Side-chain replacements in a minibinder for a halobacterial output domain

The target is a halobacterial output domain-containing protein from Natronococcus.

Target sequence: MGSEQVIQDVQSYETPTTSVVRAVAELEETDITELEPLYEAIDTNALNVLLDAPGTQIEVTFEYGEYLITVTNGGELTVEECEFTRNPGENPRR

Starting binder sequence: SLVLIIRVRGLSDAERLEAVARLFEAFVRRARRAARRGERAEARIELELGGRIRVLELRLTPDGEVVLEERDPESIAEVRRFLRRLRRALQ

Backbone model:
Amino acid sequence: MGSEQVIQDVQSYETPTTSVVRAVAELEETDITELEPLYEAIDTNALNVLLDAPGTQIEVTFEYGEYLITVTNGGELTVEECEFTRNPGENPRR
Amino acid sequence: SLVLIIRVRGLSDAERLEAVARLFEAFVRRARRAARRGERAEARIELELGGRIRVLELRLTPDGEVVLEERDPESIAEVRRFLRRLRRALQ
Repeated sequence: MGSEQVIQDVQSYETPTTSVVRAVAELEETDITELEPLYEAIDTNALNVLLDAPGTQIEVTFEYGEYLITVTNGGELTVEECEFTRNPGENPRR
Repeated sequence: SLVLIIRVRGLSDAERLEAVARLFEAFVRRARRAARRGERAEARIELELGGRIRVLELRLTPDGEVVLEERDPESIAEVRRFLRRLRRALQ
């Protein structure tokens, strides 16, 4: 069941959008240049600005490719397979 | 169906509120393009305002209209200011 990845970067030295792309590329086992550009899934500048907010608690969930991404300003990142891409009759895990 | 969920506690400044509005605006534009293909889109925004957690649910109809539903609209003035910012981001 290793299709989910959590990356915890306390006070991350990289932007949240960079962390998302890197995590997805690792799950896909591919180069980041082969992924759908993240800016097509979410406003990357706005996401980075929102999550650079010490003293707040912020969580954003959105779809990127076949994944549901959850990212927090605390440096937590969750990547899960999106339920909408796993049709009951076409489950790729079978 | 396209989904965007934003949860914020301890909102600290106008820049972050503007970022929320920009995230929503970008989502709405994606959803409007998808609506021409019959796809649905939903967004949920949870904000802590004045020590209370407010839940705003946003749905985009197939014809591209934004429908805002508030589950706990206790501070009208604060909610109206937030909605004005979101609508301004929609142009």

All structures and binding outcomes here are computed predictions, and none comes from an experiment.

(1) The starting binder, the initial reference, receives L to N at position 4, R to Y at 7, R to Q at 16 and R to V at 22. Predicted affinity falls sharply, and no reliable pose emerges. In the reference, R7 forms a salt bridge with target E59, and R16 lies against target V49, L50 and A53. Losing these interactions may matter, but the four effects cannot be separated.

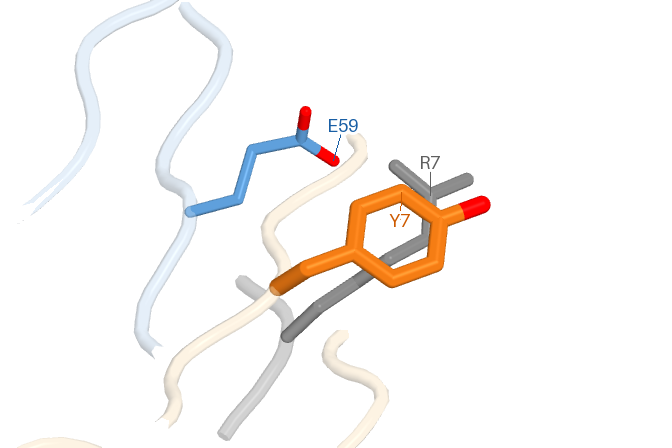
R to Y at position 7 near target E59, with the variant overlaid on the reference pose (old side chain gray, new orange, target residues blue). Each close-up shows one of several predicted models, with close polar atoms joined by dashes; the discussion ignores those that don't recur across predictions.

(2) With V to P at position 3 and E to R at 39, computed binding goes up. P3 and the neighboring L2 now rest against target E63. R39 forms a salt bridge with the same glutamate, whereas the acidic E39 had no stable partner. Both replacements plausibly help secure this end of the target strand, and this design becomes the reference.

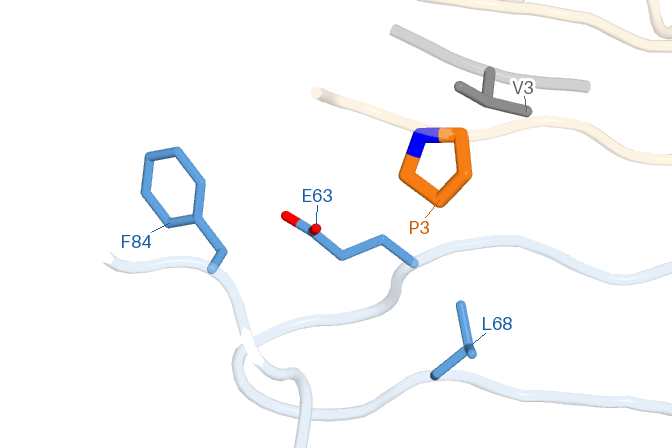
V to P at position 3, with target E63, L68 and F84.

(3) Replacing G with N at position 10 and R with K at 33 leaves predicted affinity about level. N10 only grazes target G55 and T56, and K33 gives up a marginal contact with target E40. Neither replacement is kept.

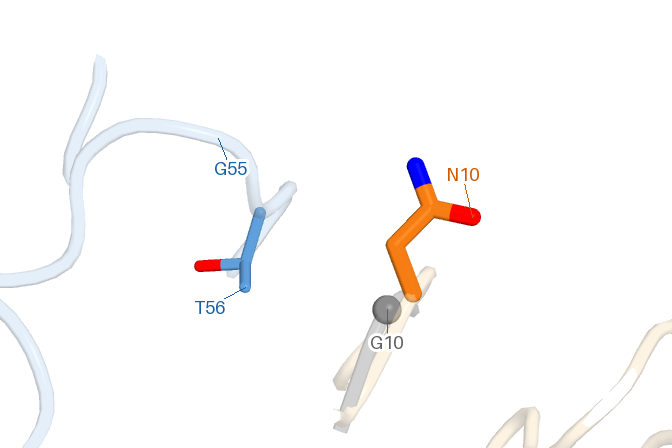
G to N at position 10, with target G55 and T56.

(4) The replacements are R to E at position 39 and E to R at 57, and computed binding goes down. The salt bridge to target E63 disappears, and binder R30 trades a hydrogen bond to that residue's backbone for one to target E40. Position 57 has no steady contact in either form, so the charge reversal at 39 is the likelier cause. The reference stands.

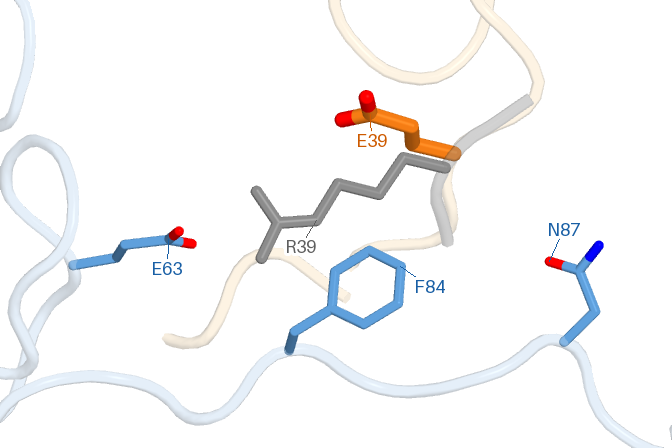
R to E at position 39, with target E63, F84 and N87.

(5) This design combines I to T at position 5, G to N at 10, A to L at 19 and E to P at 78. Predicted affinity rises. L19 meets target A46, V49 and L50 as alanine did, but offers more nonpolar surface to this hydrophobic patch. N10 now makes a backbone hydrogen bond to target T56, although it brought no gain in design 3. T5 retains backbone pairing with target T61 without isoleucine's packing, binder E15 leaves target V49, and P78 makes no stable contact. No single replacement can be credited, and all four enter the new reference.

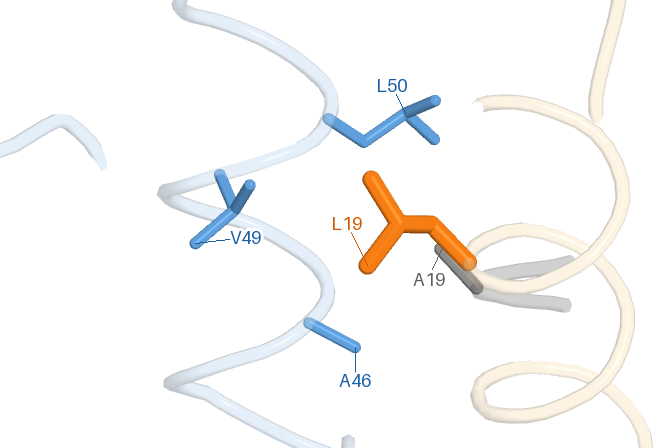
A to L at position 19, with target A46, V49 and L50.

(6) S to T at position 12 and S to P at 75 produce no appreciable change in computed binding. Both sites are in loops: residue 12 just brushes target T56 in either form, and residue 75 has no lasting contact. The reference is retained.

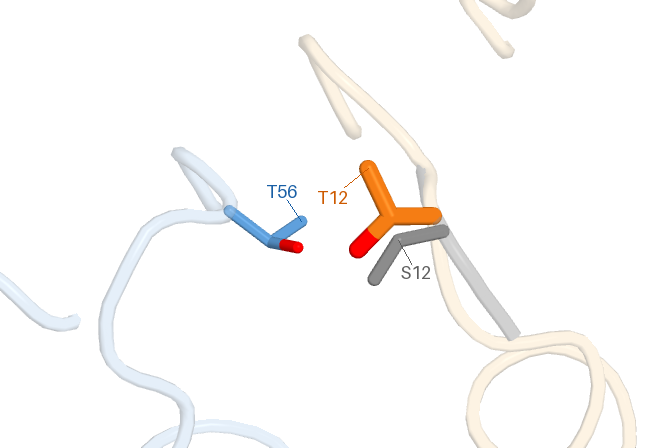
S to T at position 12, with target T56.

(7) After S to T at position 1 and R to D at 7, predicted affinity falls steeply. The binder adopts another pose, and residue 7 loses both its backbone hydrogen bond and its salt bridge to target E59. Since residue 1 has no steady contact before or after, an aspartate repelled by that glutamate is the probable explanation. The pair is discarded.

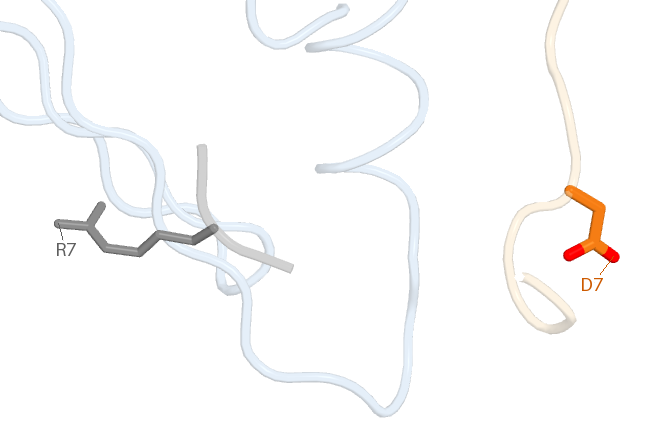
R to D at position 7, with the reference binder overlaid on the new pose and no target residue near enough to draw.

(8) Four replacements are made: T to P at position 5, R to E at 7, V to I at 8 and R to L at 16. Computed binding goes down by a wide margin. Proline lacks the amide hydrogen used in strand pairing, and E7 brings a like charge toward target E59. The pose shifts, and the binder strand loses its contacts with target I58 through T61 and with E63. L16 keeps only a faint contact with target L50, where arginine also reached A53 and T56. The reference is unchanged.

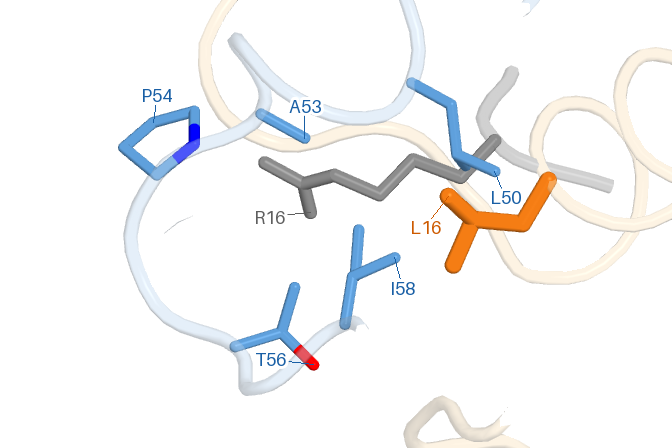
R to L at position 16, with target L50, A53, P54, T56 and I58.

(9) With S to R at position 1 and I to N at 6, predicted affinity falls greatly. I6 packs against target V60, whereas N6 finds no stable partner and the binder docks differently. Residue 1 again makes no steady contact, which suggests that the polar amide is a poor substitute at a hydrophobic site. Neither replacement is adopted.

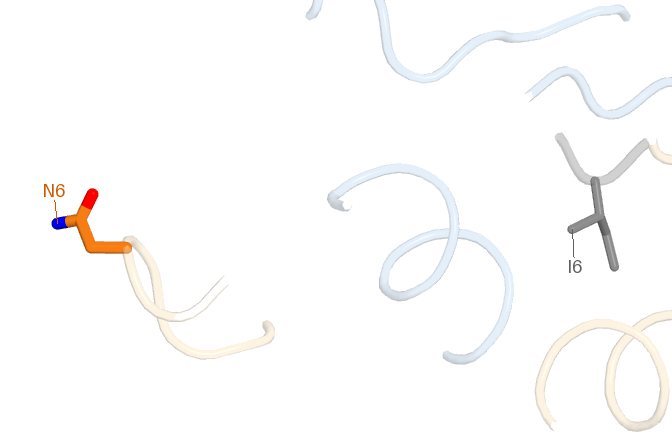
I to N at position 6, with the reference binder overlaid on the new pose and no target residue near enough to draw.

(10) R to N at position 9 accompanies R to H at 22. Computed binding goes far down, and the complex cannot be placed with confidence. In the reference, which stays, R9 pairs through its backbone with target Q57, while R22 forms a salt bridge with target D43 and lies against A46. Histidine is shorter and mostly uncharged, but these contacts alone do not explain so large a loss.

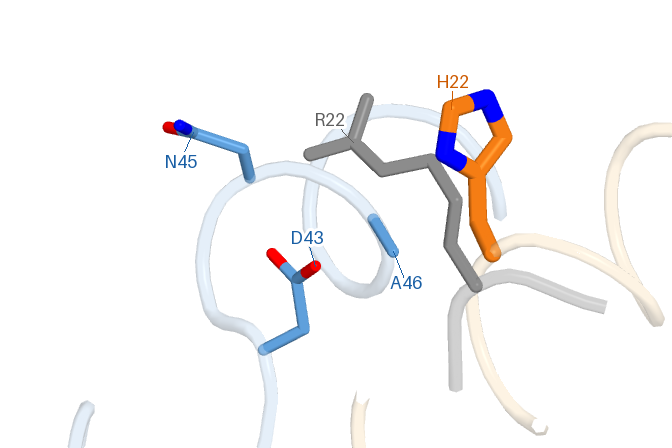
R to H at position 22, with target D43, N45 and A46.

(11) The design carries L to F at position 2, P to S at 3, L to G at 4 and R to H at 22. Predicted affinity falls heavily, again without a dependable pose. The replacements remove both residues that pack against target E63. L4 scarcely meets the target, but a flexible glycine there may destabilize the binder strand. None is carried forward.

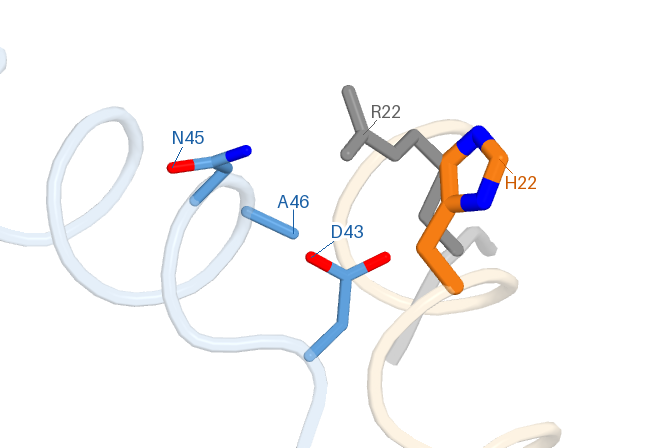
R to H at position 22, shown beside target D43, N45 and A46.

(12) Computed binding for R to K at position 7, L to I at 11, A to I at 26 and R to I at 39 goes down. K7 preserves backbone pairing with target E59 but not the salt bridge, despite its positive charge. I39 cannot bridge to target E63, and binder N10 loses its bond to target T56. New packing of I26 against target I42 and D43 apparently fails to compensate, so the reference holds.

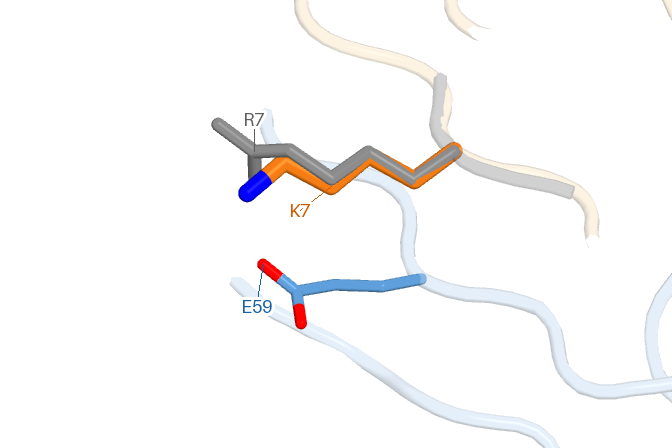
R to K at position 7, with target E59.

(13) The replacements are S to V at position 1, R to P at 9, L to I at 19 and R to M at 39. Predicted affinity falls. P9 packs against target Q57 and I58 but cannot supply the backbone hydrogen bond to Q57, and the adjacent N10 releases target T56. M39 forfeits the salt bridge to target E63, while I19 keeps the same partners as leucine. The lost polar contacts probably account for the decline, and the design is set aside.

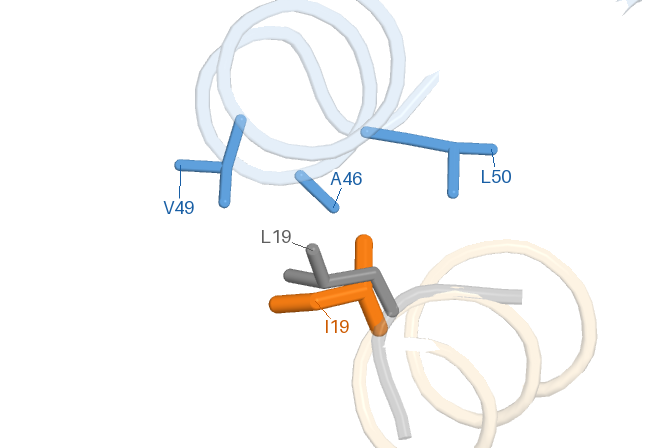
L to I at position 19, with target A46, V49 and L50.

(14) I to L at position 6 is paired with R to Y at 22, and computed binding goes down sharply. L6 no longer packs against target V60, hinting that isoleucine's branching matters as well as its hydrophobicity. Y22 engages neither target D43 nor A46, and binder L2, N10 and L19 also lose contacts. Either replacement could be responsible, and neither is retained.

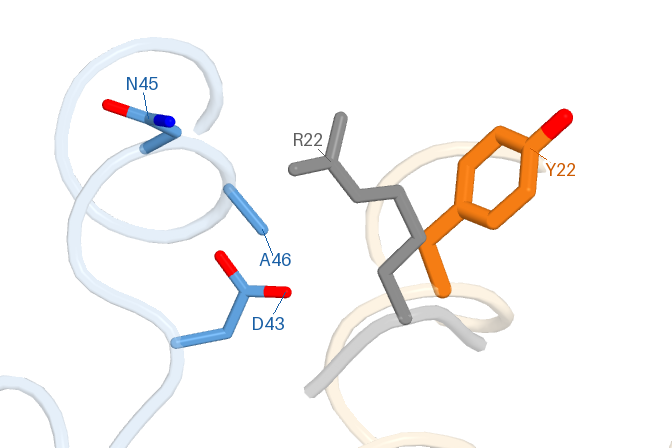
R to Y at position 22, with target D43, N45 and A46.

(15) With N to T at position 10, S to H at 12, L to Y at 19 and R to H at 22, predicted affinity holds roughly steady. T10 hydrogen-bonds to the backbone of target G55, and Y19 covers the same hydrophobic patch as leucine. H22 loses the salt bridge to target D43 but still packs against A46. Unless its companions mask a penalty, this tolerance of H22 points to the other replacements as the main causes in designs 10 and 11. The reference remains.

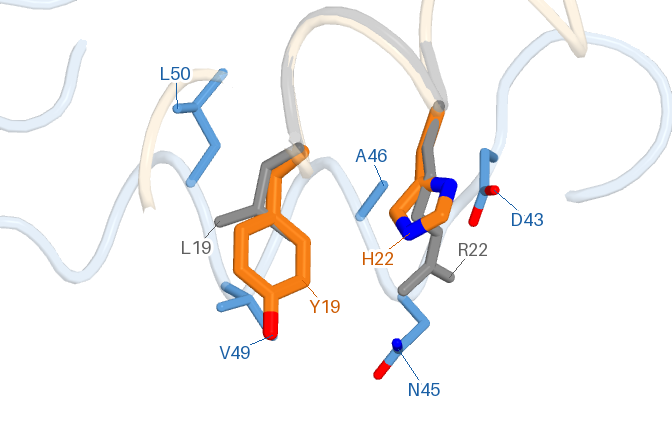
L to Y at position 19 and R to H at 22, with target D43, N45, A46, V49 and L50.

(16) This design has R to Q at position 7, R to I at 9, L to I at 19 and L to M at 23. Computed binding goes down markedly. The pose shifts, and backbone pairing with target Q57, E59 and T61 is lost. M23 newly reaches target L50 and V60, and I19 keeps its partners, but helix packing appears unable to make up for the detached strand. The replacements are dropped.

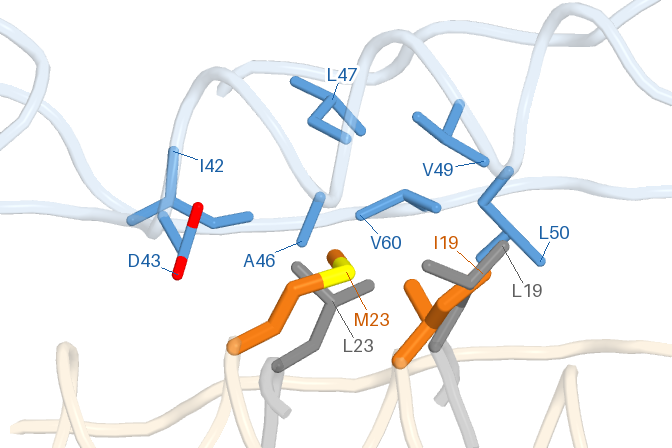
L to M at position 23 and L to I at 19, with target I42, D43, A46, L47, V49, L50 and V60.

Design 5 is the best overall, with higher predicted affinity than the start and a confidently modelled interface. It carries P3, T5, N10, L19, R39 and P78.

Final binder sequence: SLPLTIRVRNLSDAERLELVARLFEAFVRRARRAARRGRRAEARIELELGGRIRVLELRLTPDGEVVLEERDPESIAPVRRFLRRLRRALQ

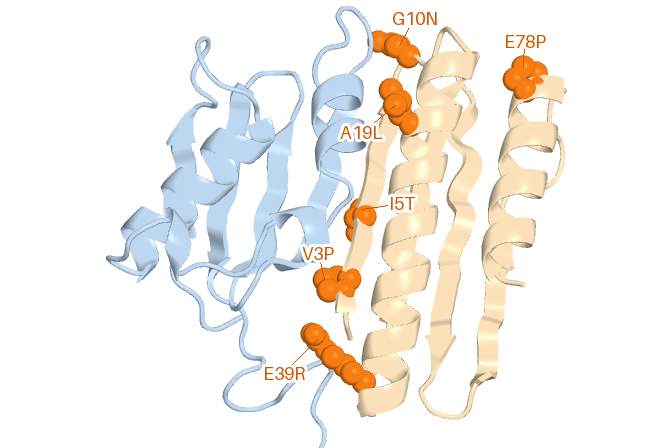
The final complex, with the target pale blue, the binder pale orange and side chains that differ from the start as orange spheres.

The predictions favor a binder strand paired through positions 5, 7 and 9 with target T61, E59 and Q57, with isoleucine at 6 against target V60 and valine at 8 against I58. They favor arginine at 7 and 39, facing target E59 and E63, and L2 and P3 packed beside E63. On the binder helix, they favor nonpolar side chains at 19, 20 and 23 over target I42, A46, L47, V49 and L50, flanked by R16 and R30. Position 19 appears to accept leucine or tyrosine, and the salt bridge from R22 to target D43 seems dispensable. With the caution that every replacement was tested in combination, the predictions argue against acidic residues at 7 or 39, polar residues or glycine at 4, asparagine or leucine at 6, and proline at 5 or 9.